Substitutions in a minibinder against a bacterial ChsH2 OB-fold protein

A loop phenylalanine lay just beyond a β-strand whose backbone was open to pairing, and together they marked the site on the target, a bacterial ChsH2 C-terminal OB-fold domain-containing protein. All structures and binding changes described here were computed from predicted interfaces, and none was measured.

Target sequence: MSESAEAKGPLPVVDWLKGAGSDDPYLEGHKCGGCGAIYLGERSTCSSCGAREGIEATRLSSSGKLYSFCVVHRSFPGIEVPYISAIVDLDGGGTIKGNLINIEPDPEKIEFDMPVDVVFADALGRKDKDGNSYISYFFQPAA

Starting 64-residue minibinder: GRVLQEFTFYRGDKSYDVEIILDDRGRIYYAISPLGNARLEDHLEDALRTAESRVREYYEYYAR

The two are predicted to dock like this:
Amino acid sequence: MSESAEAKGPLPVVDWLKGAGSDDPYLEGHKCGGCGAIYLGERSTCSSCGAREGIEATRLSSSGKLYSFCVVHRSFPGIEVPYISAIVDLDGGGTIKGNLINIEPDPEKIEFDMPVDVVFADALGRKDKDGNSYISYFFQPAA
Amino acid sequence: GRVLQEFTFYRGDKSYDVEIILDDRGRIYYAISPLGNARLEDHLEDALRTAESRVREYYEYYAR
């Protein structure tokens, strides 16, 4: 008689990554209903227009366009280089930083404004002290 | 000093080579080439701020 093992679900690398361990992970922003500004953390007051309410959680788009990027040639011990750190303007609003994967880290092959998708994957083997894995977000060229 | 990160920032037809350096007293500075217009690029400034934050986390973790 076998016992079923309880699987540990992945932990999010940031608290605004929602749905970790589910079939539908996503990034959460907080959008001001007055001016449309989007924040990655909870806010009681919009720093753009001054609104004191109506800043509500919203699911951010899983697609966007590449705004700028860095090719990192040297980093801390244990970090594999080269890699691409990108700034992406998400469709519908929000600008976020993250690693661009599944493309060569060659500036001649990376085009500004190229469409990208947000994908979620294991955070490169990261574990907490209890052995829980992590899920992170990444950008990749759009399908 | 000790170079902790090196990256090339790309925006439009411009590129900047950046080294993030930690000196013996724990101060962080960066060398940017070419200079000139670097300070007018807002997203380069964001990239530098991000890199500085990562260096400070690294320094706190490995400084003993």
């Amino acid at each position: 008689m076998s016992e079923s093992a309880e699987a540990k679900g992945p932990l999010p690398v940031v608290d605004w990554l929602k749905g970790a361990g589910s079939d539908d992970p996503y990034l959460e922003g907080h959008k001001c209903g007055g001016c449309g500004a989007i924040y990655l953390g909870e806010r009681s007051t919009c720093s753009s227009c001054g609104a004191r309410e109506g800043i509500e959680a919203t699911r951010l788009s899983s697609s966007g366009k590449l705004y700028s990027f860095c090719v990192v040639h040297r980093s801390f011990p244990g970090i594999e280089v080269p890699y691409i750190s990108a700034i992406v303007d998400l469709d519908g609003g929000g600008t976020i930083k993250g690693n661009l994967i599944n493309i060569e880290p060659d500036p001649e092959k990376i085009e500004f404004d190229m469409p990208v998708d947000v994908v979620f994957a294991d955070a490169l083997g990261r574990k907490d002290k209890d052995g829980n894995s992590y899920i992170s977000y990444f950008f990749q060229p759009a399908a | 000093g000790r170079v902790l990160q090196e990256f090339t920032f790309y925006r439009g037809d411009k590129s900047y080579d950046v080294e993030i350096i930690l000196d013996d007293r724990g101060r962080i500075y960066y060398a940017i080439s070419p200079l000139g217009n670097a300070r007018l690029e807002d997203h380069l400034e964001d990239a530098l701020r991000t890199a500085e934050s990562r260096v400070r986390e690294y320094y706190e973790y490995y400084a003993r």

The binder's first strand paired with the target through backbone hydrogen bonds from E6, T8 and Y10. Its helix ran alongside, reaching from target Y67 and I87 to the loop phenylalanine, F76.

In round 1, the F7→V/F9→Y/H43→I/Y58→V variant's predicted grip on the target was looser than before. Binder F7 and F9 had flanked target C70, H43 had rested on target Y67 and I87, and Y58 on target F76 and P77. The variant could not be placed reliably, perhaps because the small valines covered less surface than the rings they replaced.

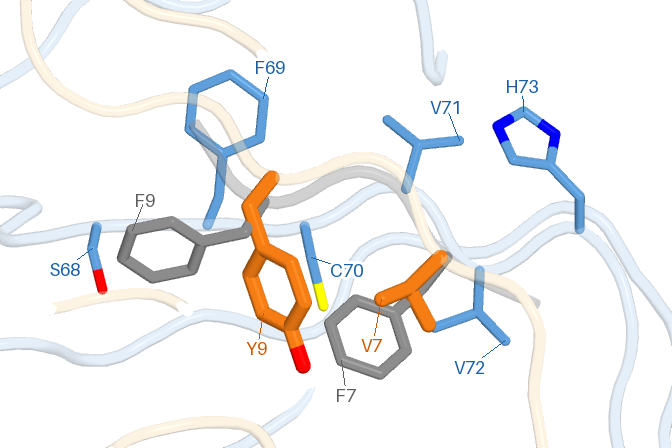
F7→V/F9→Y beside target S68 to H73, with old side chains in gray, new ones in orange and target residues in blue. Here and below, any dashes link polar atoms that lie close in one sampled model; the text goes by what most predictions agree on, which may be fewer bonds.

Round 2, L4→F/A47→T/V55→I/Y58→T, was a predicted regression from the running best, still the starting design. Binder L4 and A47 had only grazed the target, whereas V55 and Y58 had lain against target F76. No dependable binding mode emerged, so disturbed packing around that ring was only a possible cause.

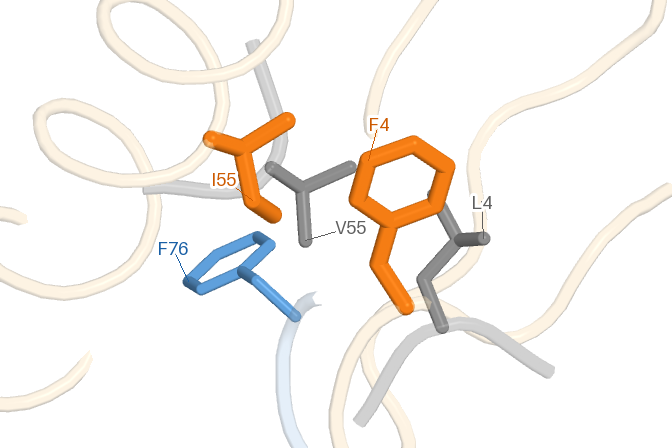
L4→F/V55→I near target F76.

Round 3 introduced Q5→L/Y10→F/R11→H/D24→E, and the computed outcome was a decline in binding. Binder Q5 had hydrogen-bonded to target S75, Y10 had nestled among target F69, V71, P107 and F112, and R11 had leaned on target Y67 and S68. Binder D24 had no lasting contact. The variant's position was uncertain, leaving the cause unresolved.

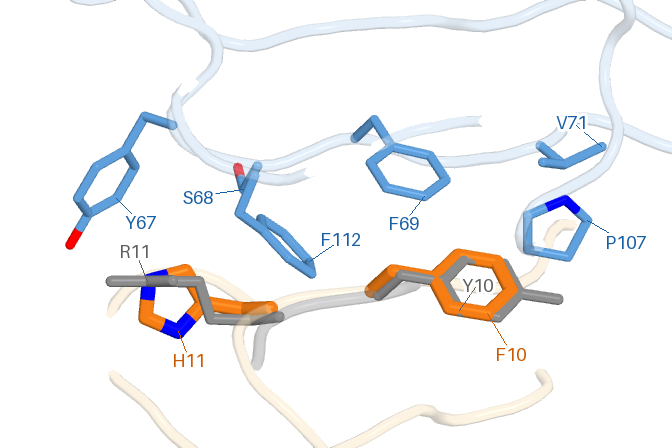
Y10→F/R11→H with target Y67, F69, P107 and F112.

In round 4, E6→F/F7→R/R11→Q/Y58→I gave a worse predicted binder. The substitutions removed the carboxylate that had paired with target R74 and put a charge where binder F7 had covered target C70 and V72. They also altered side chains touching target Y67 and F76. Burying arginine on a nonpolar patch may have been costly, but no trustworthy complex was obtained.

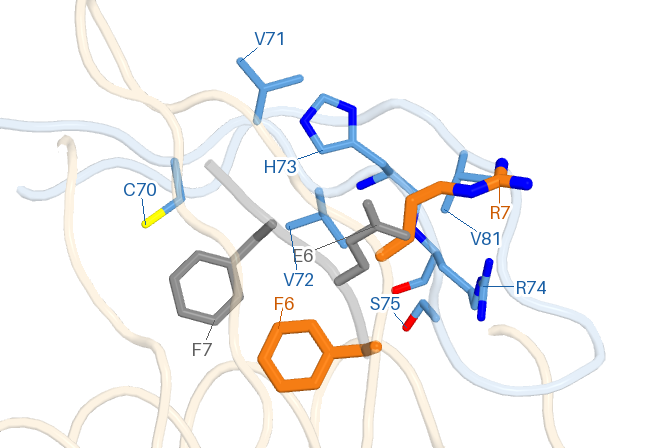
E6→F/F7→R laid onto the earlier design's pose, near target C70, V72, H73 and R74.

In round 5, the modelled hold of V3→I/E6→N/F7→Y/R54→K was weaker than that of the running best. Binder V3 and E6 had met target R74, F7 had covered target C70 and V72, and R54 had lain on target F76. The variant found no settled position. Tyrosine's hydroxyl may have suited the nonpolar patch poorly, though it was not tested alone.

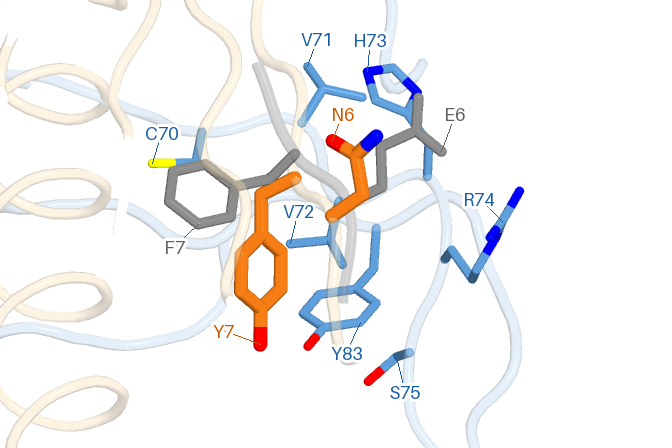
E6→N/F7→Y superimposed on the earlier design's pose, with target C70, V72, R74 and Y83.

Round 6, E6→K/Y10→T/R11→N/Y58→F, was computed to be a step back from the running best. Lysine put a positive charge where the binder had paired with target R74, and threonine lacked the ring that had reached target P107 and F112. Side chains touching target Y67 and F76 changed too. Repulsion and lost packing were plausible, but the new contacts could not be established.

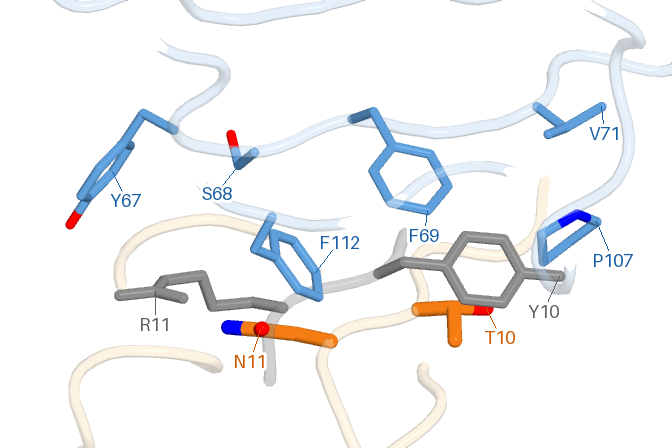
Y10→T/R11→N with target Y67, S68, F69, P107 and F112.

Round 7 brought T8→F/F9→Q/R54→K/V55→T, and predicted binding fell. Binder T8 had hydrogen-bonded to target H73, F9 had covered target S68 and C70, and R54 and V55 had touched target F76. The variant had no clear docking geometry, possibly because it traded a hydroxyl for a bulky ring and made nonpolar contacts polar.

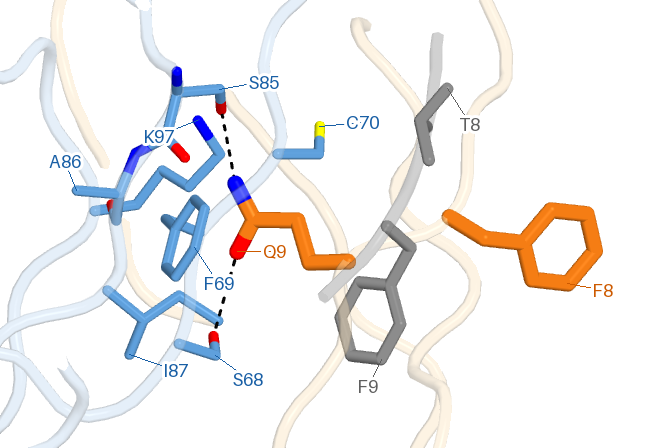
T8→F/F9→Q with target S68, C70, I87 and K97.

In round 8, Q5→L/G12→R/T50→Q/R54→M made a far better predicted binder. L5 gave up the hydrogen bond to target S75 but lay against V72, S75 and F76. Binder position 54 shifted from target F76 to C70 and V72, a nonpolar surface suited to flexible methionine. Position 50 exchanged a hydrogen bond to target K97 for packing against C70 and I87, while R12, like the glycine, only brushed target F112.

Elsewhere, binder S53 reached target K97 and binder E57 formed a salt bridge with it. The binder lost the salt bridge from E6 to target R74, along with the packing of H43 on target Y67 and V55 on target F76. Fuller burial of target C70 and V72 probably outweighed these losses, although no single substitution could be credited. All four were carried forward.

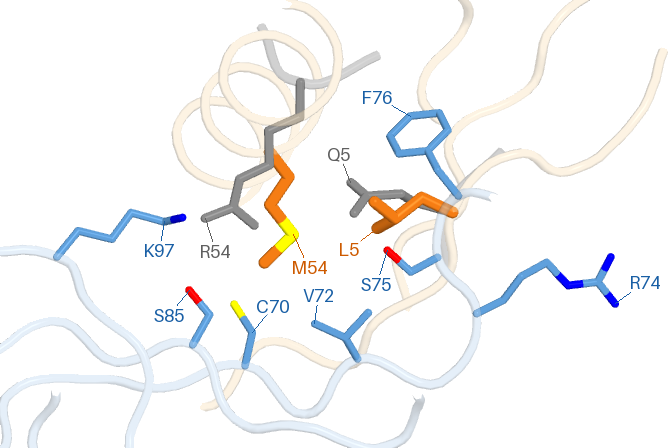
Q5→L/R54→M with target C70, V72, S75 and F76.

In round 9, the L5→Q/L22→E/Q50→T/S53→D variant's predicted grip was far looser. Q5 kept leucine's contacts and added hydrogen bonds to target S75 and Y83, while the shorter T50 retained target C70 but lost I87. Binder position 53 still touched target K97, and position 22 stayed off the interface. Lost reach at 50 or burial of an amide at 5 may have hurt, but the contacts did not fully explain so large a drop.

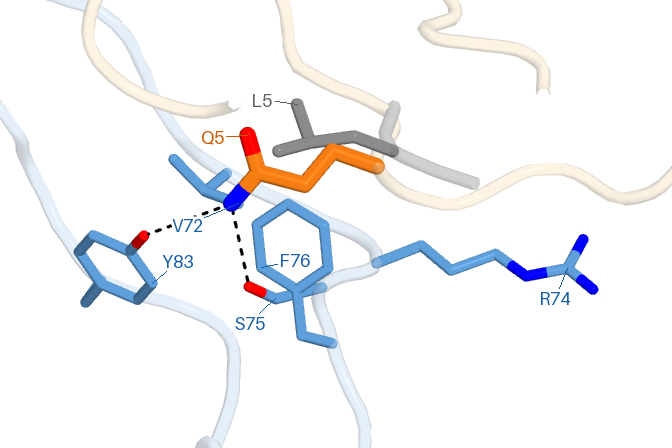
L5→Q with target V72, S75, F76 and Y83.

Round 10, L22→E/D46→E/S53→D/A63→P, was a predicted improvement on the running best. Binder D46 had by then no persistent contact, whereas E46, a methylene longer, lay against target Y67 and hydrogen-bonded to it. D53 only skimmed target K97, on which serine had rested, and positions 22 and 63 remained out of steady contact. The added reach was a plausible, though unisolated, source of the gain. All four substitutions were kept, and the presence of L22→E/S53→D here suggested that the reversions at 5 and 50 lay behind the preceding loss.

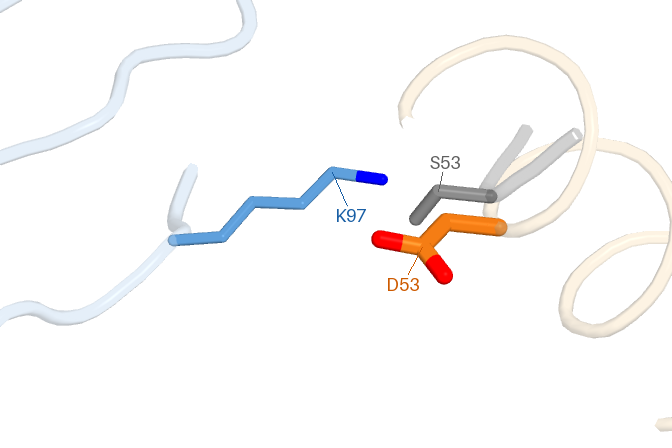
S53→D beside target K97.

Round 11 applied T8→Y/Y10→T/D53→W/Y62→N, and computed binding declined steeply. Binder T8 and Y10 had paired with target V71 and F69, their side chains engaging target H73 and the patch around P107. Binder D53 and Y62 had hardly touched the target. The strand substitutions were therefore the likelier cause, though the variant could not be positioned with confidence.

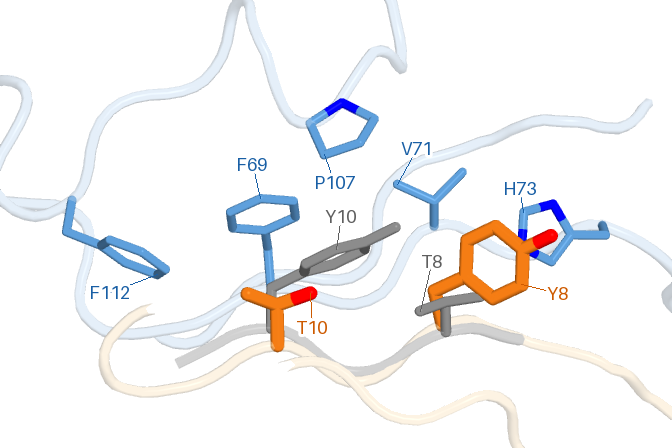
T8→Y/Y10→T laid onto the earlier design's pose, with target F69, V71, H73, P107 and F112.

In round 12, Y10→Q/R12→W/Y58→F/Y62→M yielded a far worse predicted binder. Binder R12 and Y62 had been marginal to the interface, and F58 preserved a ring at the position that had met target F76. No reliable complex emerged, but suspicion fell on Y10→Q, which withdrew an aromatic ring from the nonpolar patch of target F69, V71, P107 and F112.

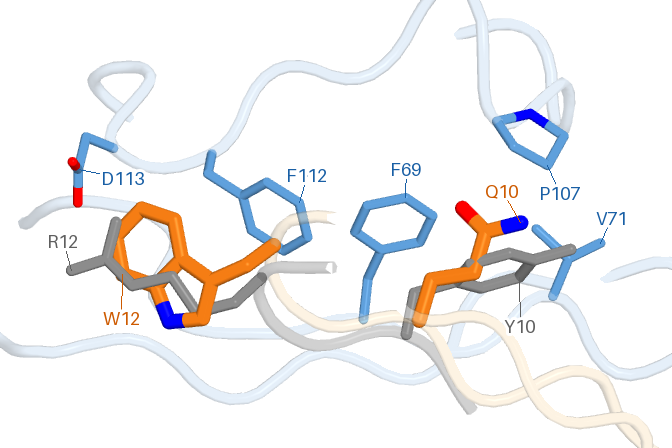
Y10→Q/R12→W with target F69, V71, P107, F112 and D113.

In round 13, the E6→Q/E57→I variant was predicted to hold the target less tightly. Q6 preserved the backbone pairing with target H73 and R74, added packing against both and gained a hydrogen bond to R74. I57 lost the salt bridge to target K97 and found no new partner. That lost charge pair seemed the likelier cause, although neutralizing binder E6 beside an arginine could also have contributed.

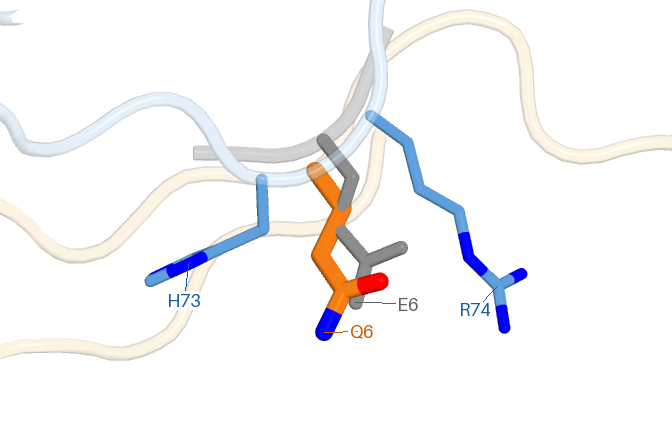
E6→Q beside target H73 and R74.

Round 14, Y10→F/R11→H, was a modelled regression from the running best. F10 kept the backbone pairing and most of tyrosine's packing but lost target F112. H11 still touched target Y67, but lacked arginine's hydrogen bonds to it and its contact with target S68. Binder E46 also lost its hydrogen bond to target Y67, and Q50 left target I87. New contacts from binder R12 to target F112 and D113, and from Q50 to target K97, apparently did not compensate. Histidine may have been too short to sustain the polar network around Y67.

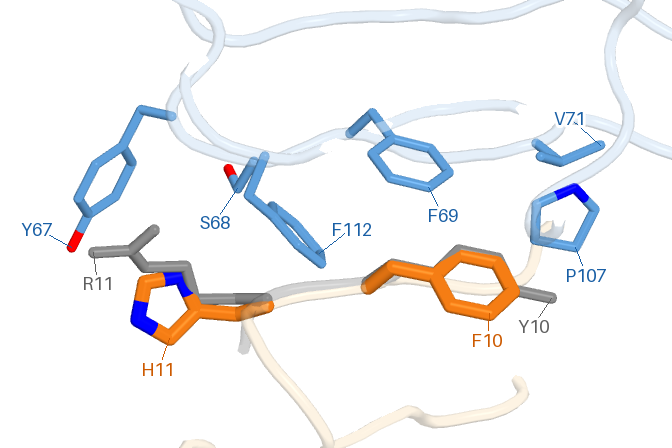
Y10→F/R11→H with target Y67, S68, F69, V71, P107 and F112.

Round 15 introduced I20→L/A47→I, and the predicted outcome was a large improvement. Neither original residue had made steady contact with the target. L20, on the binder's second strand, just grazed target F76, and I47, on the helix, still had no partner. However, binder Q50 gained hydrogen bonds to the backbone and side chain of target S85, and M54 recovered a contact with target V72 that had lapsed. Repacking within the binder may have seated the helix better, although the contacts did not establish this. Both substitutions were retained.

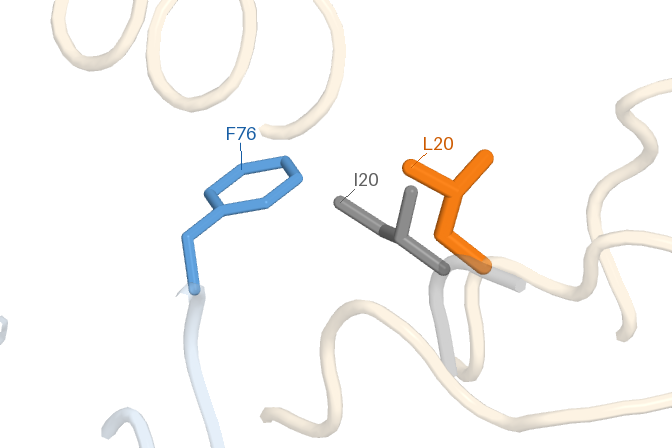
I20→L near target F76.

In round 16, L5→W/E6→Q/F7→N/L20→F produced a far worse predicted binder. Binder L5 had touched target S75, E6 had paired with target H73 and R74, and F7 had covered target C70 and V72. The variant had no credible placement. Asparagine may have left the nonpolar patch uncovered, or the new rings at 5 and 20 may have crowded the target's F76 loop.

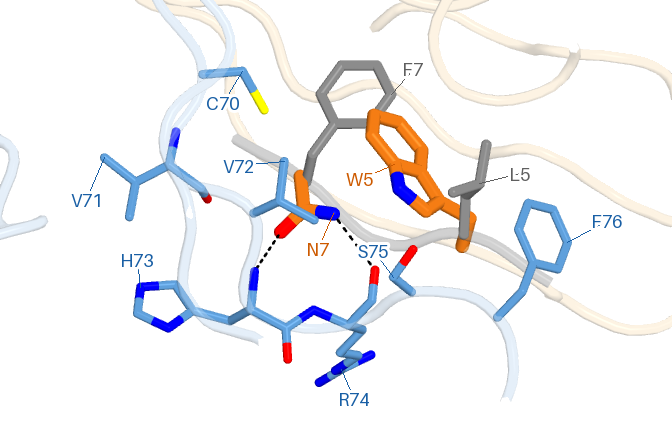
L5→W/F7→N with target C70 to F76.

The best design overall came from round 15 and was predicted to bind far better than the start, with a confidently modelled interface. It carried Q5→L/G12→R/I20→L/L22→E/D46→E/A47→I/T50→Q/S53→D/R54→M/A63→P.

Final sequence: GRVLLEFTFYRRDKSYDVELIEDDRGRIYYAISPLGNARLEDHLEEILRQAEDMVREYYEYYPR

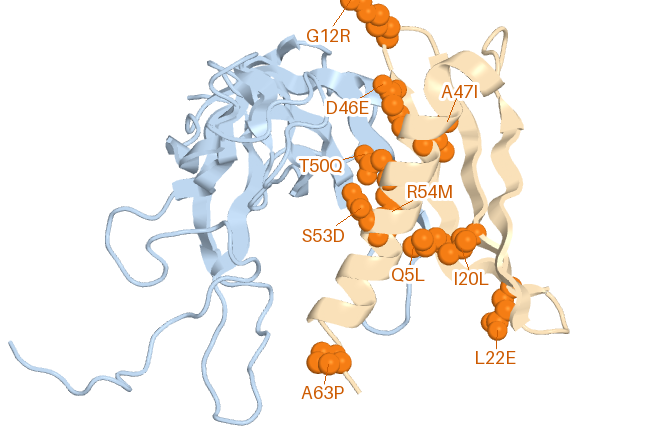
The whole final complex, with the target in pale blue, the binder in pale orange and side chains that differ from the start as orange spheres.

The predictions favored a binder strand paired with the target through E6, T8 and Y10, with phenylalanines at 7 and 9 over target C70 and tyrosine at 10 against target F69, V71 and P107. They favored long polar side chains, R11 and E46, hydrogen-bonded to target Y67. On the helix, the preferred combination had Q50 reaching target S85 and I87, nonpolar M54 over target C70 and V72, acidic E57 opposite target K97, and V55 and Y58 against target F76. Aliphatic L5, L20 and I47 accompanied these, the last two probably acting from within the binder.

The predictions disfavored variants that replaced binder F7, F9, Y10, R11 or Y58, even conservatively, as well as those that shortened Q50 or removed the acids at 6 and 57. Because substitutions always came in groups, each preference at a single position remained an inference.